Side-chain changes in a minibinder against a rosid PRISE-like protein

The target was a PRISE-like Rossmann-fold domain-containing protein from rosids. Its binding site consisted mostly of helices and loops, mixing hydrophobic patches with polar and charged groups.

Target sequence, possibly one domain of the protein: MEPQTHDNNNFVALIVGVTGLTGVSLAETLICPQCLGGPWKVYGAARRPLPPWFPPSLLHHFITLDALDNEDARAKLSPIAHEITHVFWVTFQIRDDEETNVAMNGAMLTNVLNVLRSATSARLSHVSIQTGTKHYMGPINDPVRSLQLASHDPPFHETMPRLPYPNFYYALEDLVAAYAPSLTYSVHRASIIIGASTRGTHNALLMLAAYAAICRHEGLPFRYPREQVHMGAFLRHDGRQGAGGATRVGRDDGEGQKRSV

Starting minibinder, 81 residues: QIEVDENLKRVFEVIYEVLERMEELYGEDEFDDDDVGVIKFQIGEAIFENSSDREKAVKIITQIESLKNFRELKEFVKSYV

Predicted complex (target, then binder):
């Protein structure tokens, strides 16, 4: 029996948005002992209490967190901040105007990262964010302007340039990129409906978990943006003109278990 | 109402399955205006991404934006299935 393990680089995840579609599936994947990069300690956070259908065994801990409230983020996250190695950002807020979307979503992520990075002996090494295909399509939440402005055409590729319009997805990517190289990051530009039709949210999860496992296998956090292509609802991360990388996907058996009702 | 091609019709079928699953998991009364706003946004992304006719996509998204709640949204999507 060891009093402590010398190879205790166990990853500790904070899933922000854990009760959303991607969050539930990510928790199912990370809690599984076979998960790439595992065993993980899994913290889940959401704005509201866990709903009755959420299996509590998918998380080691749950935190009710209002990420927009800086004082709530400090109060709720400071006690665990020293443990967290990975943030999985799978939440966002939507309002009628994009400037508000940029401000709100940027503040939410900033509040959480500030607390985690301020911890004595902080362990945060990686931030994964989920965005979406609006990255390539422009102001779809302004239908009139969508007809007037160009968008990219599917199939989307990470090398496509950003569109010259405000987009909170761009703001989130820029925010996490600004922490490089001290933090590595990944961006998953998900098409959530396609993911649901081909393998559901499992494809997005496999990409995130496989990326985390590759970082562990290589013995270093990624310090540069990487690209991912190979999942059913695939998306290249980070969208920068950086070099791409491949993530190996572990066994995919639907992440083991169905959710209970 | 607005005619859609086979590809977009399949997208509506998937959306409907997702909405039915969400209702089963959460109960329809658990979706506040912020939740519905996020759901509408994600549906709009899917429609715009999978449409060969941008003008039709924008019209459908505009109709979706006018819906008041989860029930109306689910019924609207069902009409395309």
């Amino acid at each position: 029996m060891e009093p402590q393990t010398h190879d205790n680089n166990n990853f500790v995840a904070l899933i922000v948005g854990v009760t959303g579609l991607t969050g539930v599936s990510l928790a199912e994947t990370l809690i599984c002992p076979q998960c790439l990069g595992g065993p993980w300690k899994v913290y889940g956070a959401a704005r509201r209490p866990l709903p009755p259908w959420f299996p509590p065994s998918l998380l080691h801990h749950f935190i009710t967190l209002d990420a927009l409230d800086n004082e709530d983020a400090r109060a709720k996250l400071s006690p665990i901040a020293h443990e967290i190695t990975h943030v999985f950002w799978v939440t966002f807020q939507i309002r009628d105007d994009e400037e508000t979307n940029v401000a709100m979503n940027g503040a939410m992520l900033t509040n959480v990262l500030n607390v985690l990075r301020s911890a004595t002996s902080a362990r945060l090494s990686h931030v994964s964010i989920q965005t979406g295909t609006k990255h390539y399509m422009g102001p779809i939440n302004d239908p009139v302007r969508s007809l007037q402005l160009a968008s990219h055409d599917p199939p989307f590729h990470e090398t496509m340039p950003r569109l010259p319009y405000p987009n909170f997805y761009y703001a989130l990517e820029d925010l996490v990129a600004a922490y490089a190289p001290s933090l590595t990051y990944s961006v998953h530009r998900a098409s959530i409906i396609i993911g649901a039709s081909t393998r559901g949210t499992h494809n997005a999860l496999l990409m995130l978990a496989a990326y985390a496992a590759i970082c562990r296998h290589e013995g270093l956090p990624f310090r540069y943006p990487r690209e991912q292509v190979h999942m059913g609802a695939f998306l290249r991360h980070d969208g920068r003109q950086g070099a791409g990388g491949a993530t190996r996907v572990g066994r995919d058996d639907g992440e083991g278990q169905k959710r209970s009702v | 109402q607005i005619e859609v091609d086979e590809n977009l019709k399949r997208v509506f079928e998937v959306i409907y399955e997702v909405l039915e699953r969400m209702e089963e998991l959460y109960g329809e009364d658990e979706f506040d205006d912020d939740d519905v706003g996020v759901i509408k946004f994600q549906i709009g992304e899917a429609i715009f991404e999978n449409s060969s006719d941008r003008e039709k996509a924008v019209k459908i998204i505009t109709q979706i934006e006018s819906l008041k709640n989860f029930r109306e949204l689910k019924e609207f999507v069902k009409s395309y299935v």

Binder helix 1 lay against target I193 and W53, helix 2 ran from R48 and R95 past F92 to T133 and M137, and helix 3 met P143 and L147. All structures and outcomes described here were computed, not measured. Each design was made from the running best, initially the starting binder, and compared with it.

R21→N + F41→V + E45→R + N50→F was predicted to be highly detrimental to binding. Binder F41 had nestled among target F92, I94, K134 and Y169, while E45 had hydrogen-bonded to Y169 and the backbone of T133 and K134. The variant could not be placed reliably. Losing the ring and reversing the charge were plausible causes, since binder R21 and N50 had made little or no contact.

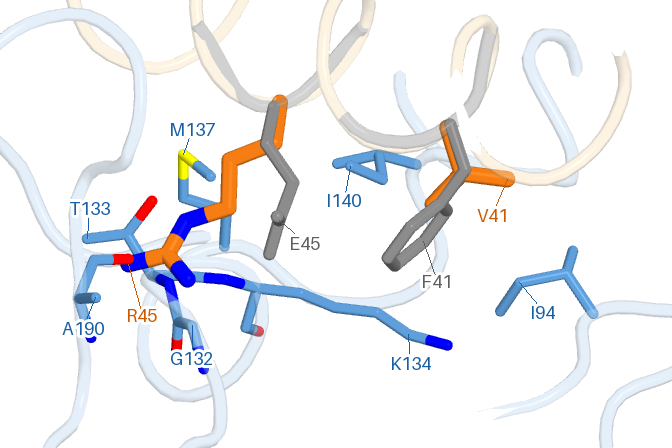
E45→R and F41→V laid onto the earlier pose, with old side chains gray, new ones orange and target residues, including I94, T133 and K134, blue. Throughout, dashed lines are the polar contacts of just the one model drawn; the description keeps to bonds found in a majority of the models.

Bearing V14→Q + F48→P, the binder was predicted to bind much less strongly. Binder V14 had rested on target I193, and F48 on M137 and I140. No dependable arrangement emerged for the variant. Both changes altered hydrophobic contacts, and proline, which cannot donate a backbone hydrogen bond, may also have distorted helix 2.

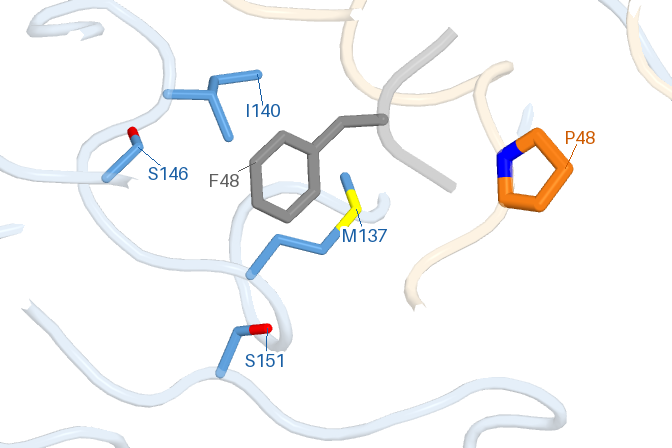
F48→P laid onto the earlier pose, with target M137 and I140.

The modelled grip of the V14→W + E24→W + V38→L + E55→V variant was looser than before. Binder W14 left target I193 for I192, I194, L205 and L206, and L38 only grazed F92, against which valine had packed. Binder V55 kept the contact with target L147, while W24 found no steady partner. The larger side chains at 14 and 38 may have fitted less well, although neither was tested alone.

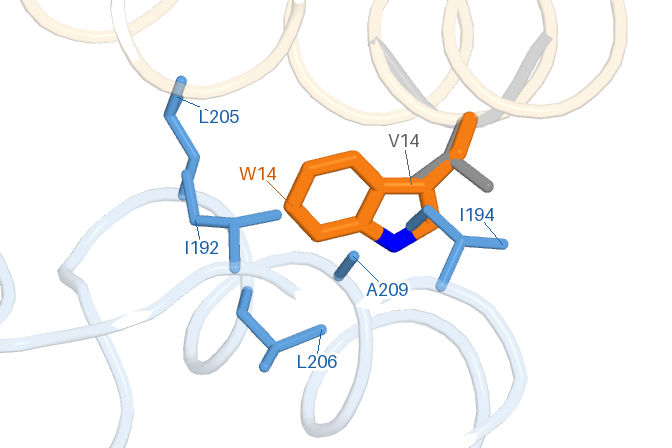
V14→W with target I192, I194, L205 and L206, the old binder laid onto the new pose.

For L25→K + Y26→W, the predicted effect was an increase in binding. Binder K25 lay against target W53, as leucine had. W26 gave up tyrosine's hydrogen bond to the target T19 backbone but packed against T19, P51 and W53, and the binder shifted. The broader indole ring may have covered this loop surface better. Both changes were carried forward.

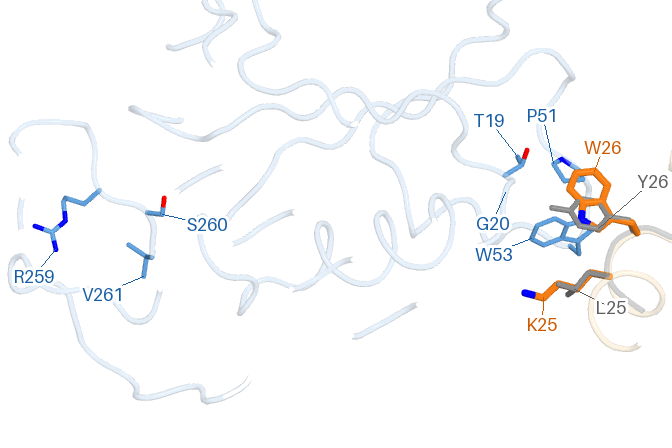
Y26→W and L25→K with target T19, P51 and W53.

Modelling suggested that, upon G37→I + Q42→W + E49→Y, the binder lost much of its affinity. Binder G37 had been just within reach of target I94, Q42 had contacted F92 and I192, and E49 had hydrogen-bonded to T133 in the starting complex. The variant's placement was uncertain, but the added bulk could have crowded helix 2 out of the site.

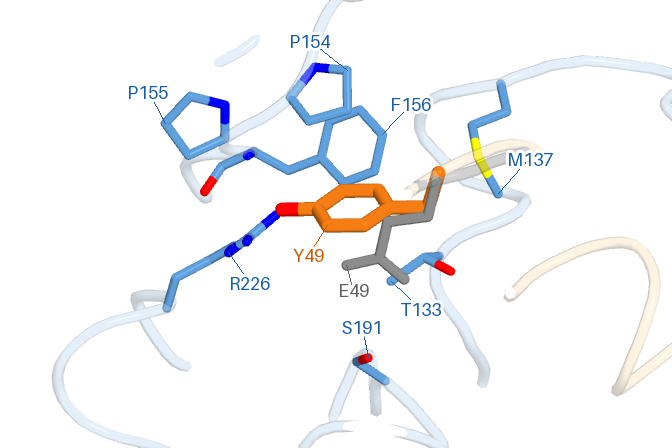
E49→Y laid onto the earlier pose, with target T133, M137, F156 and S191.

With E45→K + I61→T, the modelled complex seemed far more loosely bound. Binder E45 had accepted hydrogen bonds from target Y169 and the T133 and K134 backbone, whereas I61 had merely brushed I140. No reliable pose was found. Lysine cannot replace a carboxylate as an acceptor, making it the likelier cause.

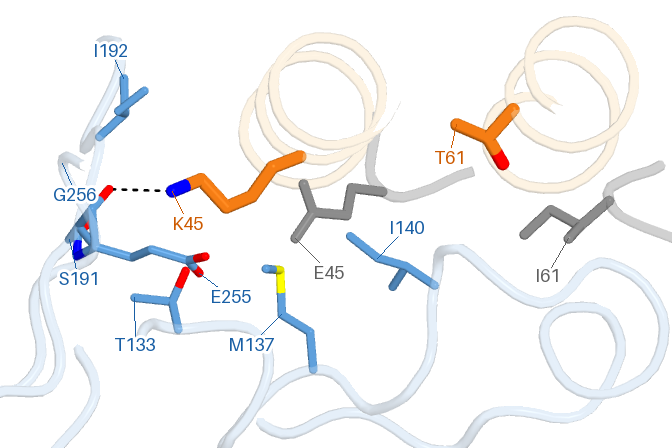
E45→K and I61→T with target T133, M137 and I140.

Relative to the running best, E30→L + R54→L + E65→W was expected to weaken binding. Binder L30 kept a backbone hydrogen bond to target R48. L54 exchanged arginine's bonds to the target S146 and L149 backbone for contact with P154, and W65 met I94 and N141. The binder shifted, its V11 and V14 leaving target I193 and its W26 leaving T19. The new packing apparently did not repay these losses.

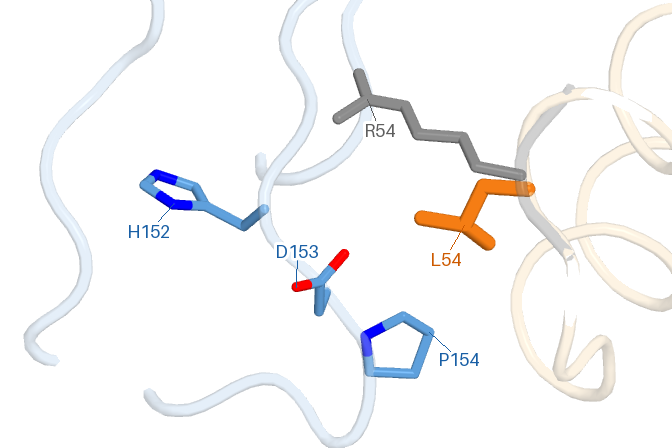
R54→L with target H152, D153 and P154, the old binder laid onto the new pose.

Carrying V14→R + Q42→L + E65→K, the binder was predicted to bind more strongly. Binder R14 moved from target I193 to I194 and hydrogen-bonded to S197, while L42 set a nonpolar side chain against I192 and I193. Where binder E65 had faced the like charge of target D96, K65 formed a salt bridge, also bonding to the N141 backbone and touching P143. In the shifted pose, binder V18 reached target I193 and S197, and R21 bonded to the A196 backbone. Any of these could have contributed, and all three changes were kept.

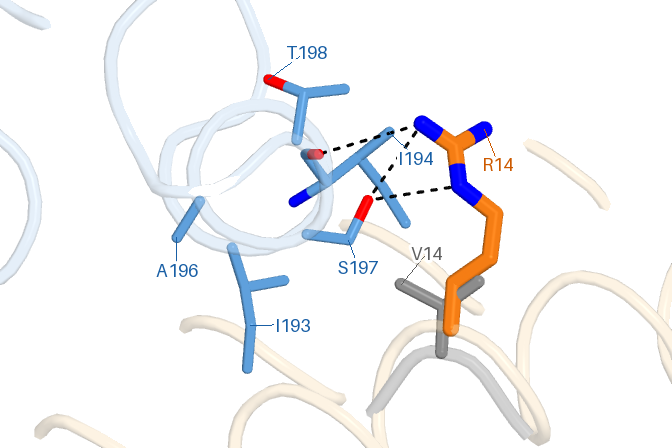
V14→R with target I193, I194 and S197.

The R14→V + K25→L + L42→Q + K65→E variant had a looser predicted hold on the target. These reversions left W26 as the only difference from the start. Binder V14 returned to target I193 and L25 still met W53, but the bonds to S197, D96, N141 and A196 disappeared. Their loss offered a plausible explanation without singling out one position.

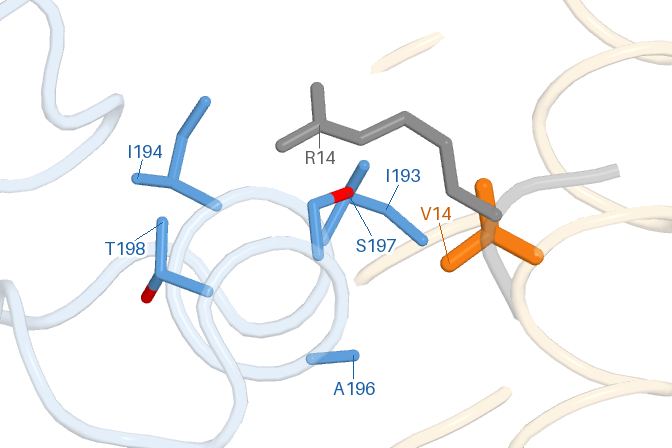
R14→V with target I193, I194 and S197.

The computed change in binding for F41→Y + I61→T was negligible. Binder Y41 kept most of phenylalanine's neighbours, losing target I140 but hydrogen-bonding to Y169. T61 lost isoleucine's contact with target P143. The pocket appeared to accept either aromatic ring, although opposing effects could have cancelled. Neither change was kept.

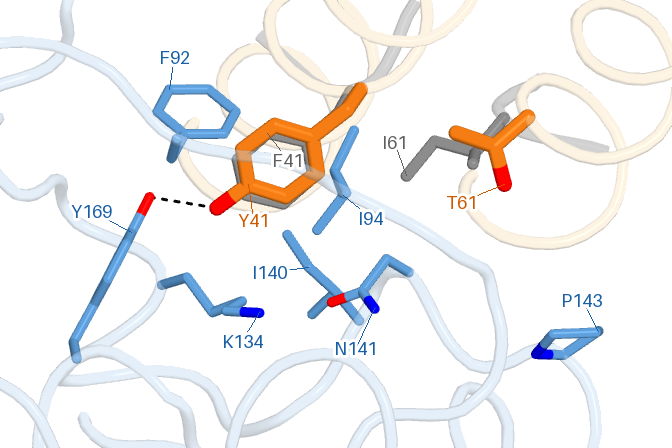
F41→Y and I61→T with target F92, I94, P143 and Y169.

Upon G37→A + I43→L + E49→A + E55→D, the binder's modelled affinity fell sharply. Binder A49 still touched target F156 but lost glutamate's hydrogen bond to T133 and its contact with M137. The shorter D55 scarcely reached target L147, while binder positions 37 and 43 had little contact before or after. Helix 1 also lost contacts with target I193, A196 and S197. Truncating E49 was a likely contributor, though not an isolated one.

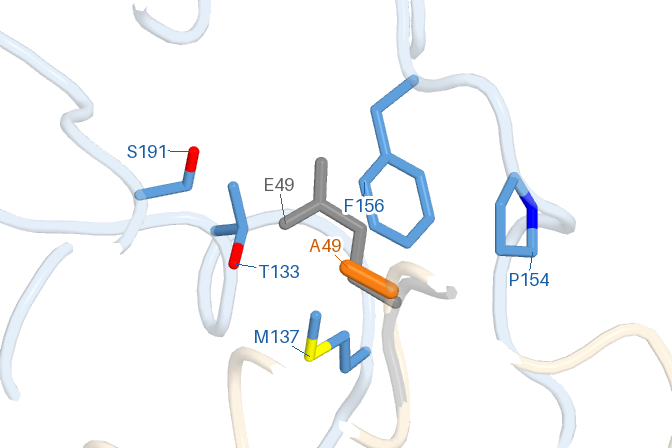
E49→A with target T133, M137 and F156.

With E3→P + M22→L + V38→N + G44→S, the predicted complex seemed more tightly bound. Binder P3 remained off the interface, L22 met target L21 as methionine had, and S44 stayed at the edge of I140. N38 retained valine's contact with target F92 but not I94. The contacts did not explain the gain. All four changes entered the running best.

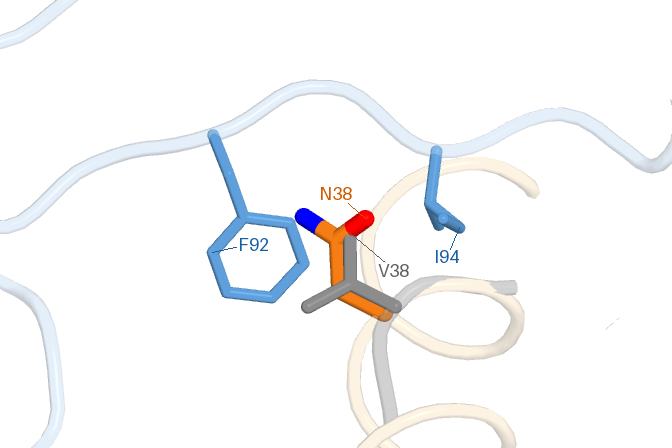
V38→N with target F92 and I94.

V18→I + N69→T was predicted to be detrimental to binding. Binder V18 had fitted among target L21, I193, A196 and S197, whereas I18 retained only A196. Binder R14 and I15 also lost contacts. Because position 69 had no steady partner in either design, the extra methyl group at 18 may have been responsible, nudging helix 1 away.

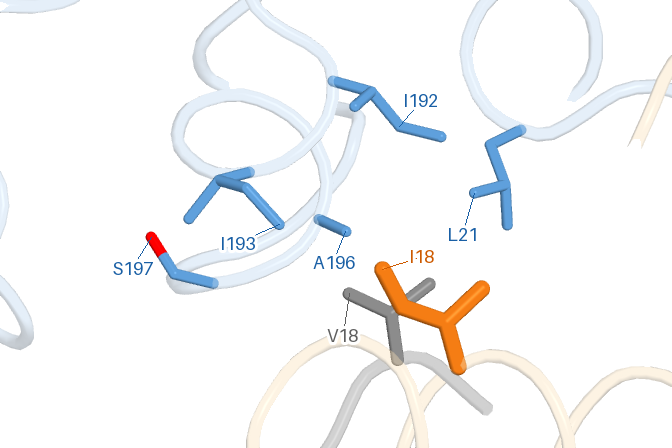
V18→I with target L21, I193, A196 and S197.

Bearing R14→E + R21→G + N38→V + L42→R, the binder was expected to bind less strongly. Binder E14 lost the hydrogen bond to target S197, and G21 lost the one to A196. V38 still met target F92, while R42 placed a charge against F92 and I192 and no longer reached I193. Binder V18 also lost most of its packing, suggesting poorer seating of helix 1.

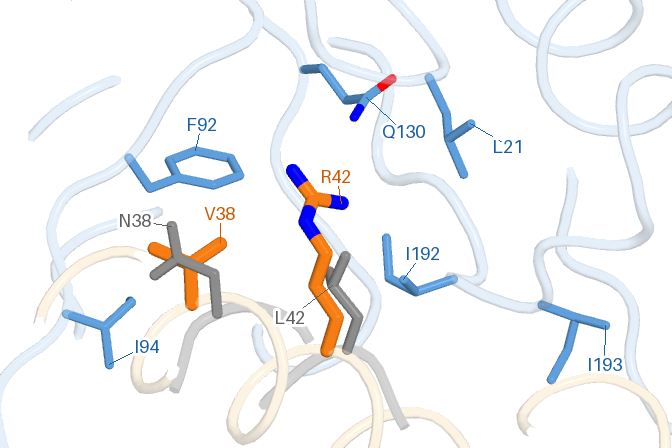
L42→R and N38→V with target F92, I192 and I193.

The computed grip of the R14→S + V18→I + F41→L + E45→W variant was far looser than before. Binder R14 and V18 had engaged the region around target S197, F41 the pocket beside F92, and E45 the T133 and K134 backbone. The new contacts could not be determined with confidence, as in every design that replaced E45.

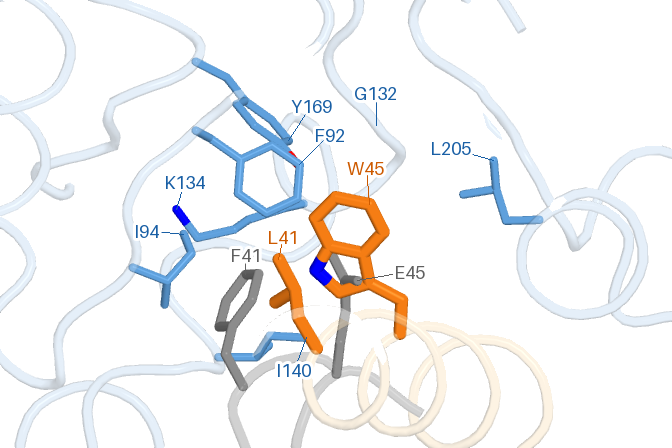
E45→W and F41→L with target F92, K134, I140 and Y169.

For D35→E + F48→M, predicted binding was essentially unchanged. Binder E35 preserved the salt bridge to target R48, and binder M48 covered M137 and I140 as phenylalanine had. Elsewhere, binder E49 gained a hydrogen bond to target S191 while R14 lost its bond to S197. Conserving charge and hydrophobicity apparently sufficed, and the running best stayed in place.

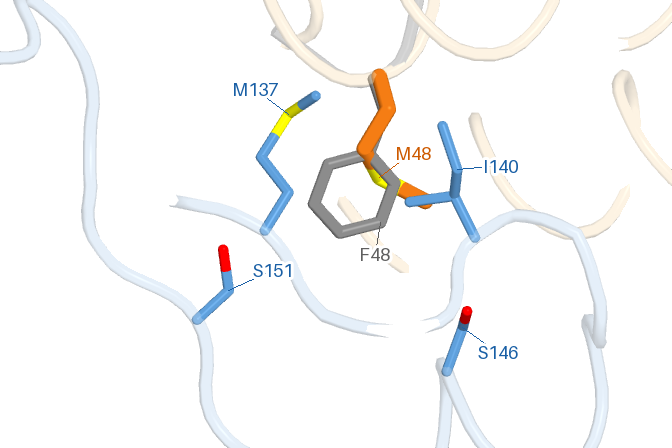
F48→M with target M137 and I140.

The best design overall carried E3→P + V14→R + M22→L + L25→K + Y26→W + V38→N + Q42→L + G44→S + E65→K. It was predicted to bind far better than the starting binder, with a confidently modelled interface.

Final sequence: QIPVDENLKRVFERIYEVLERLEEKWGEDEFDDDDVGNIKFLISEAIFENSSDREKAVKIITQIKSLKNFRELKEFVKSYV

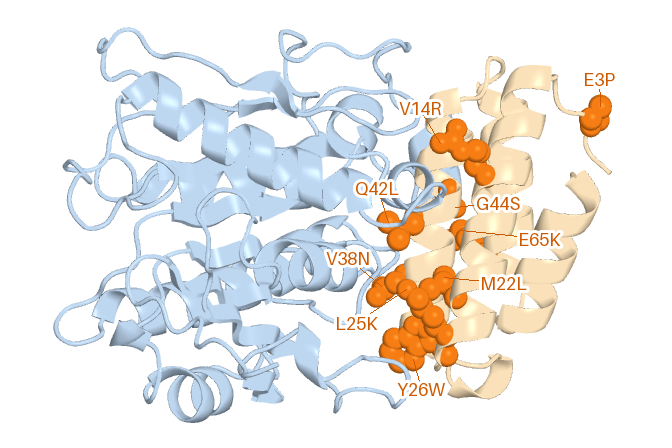
The final complex, with the target pale blue, the binder pale orange and side chains that differ from the start as orange spheres.

The predictions favored an interface centred on binder helix 2. It had glutamate at 45 to accept hydrogen bonds from target T133, K134 and Y169, glutamate at 49 beside T133, and phenylalanine or tyrosine at 41 against F92 and I94. Leucine at 42 met target I192 and I193, phenylalanine or methionine at 48 covered M137 and I140, and acids at 34 and 35 paired with target R95 and R48.

On the flanking helices, the favored binder had valine at 18, arginines at 14 and 21 reaching target S197 and A196, tryptophan at 26 against P51 and W53, and lysine at 65 opposite D96. The predictions disfavored designs that replaced binder E45 or E49, put proline at 48, enlarged V18, or placed tryptophan or arginine at 42. Because changes were always made in groups, these preferences for individual positions remained inferences.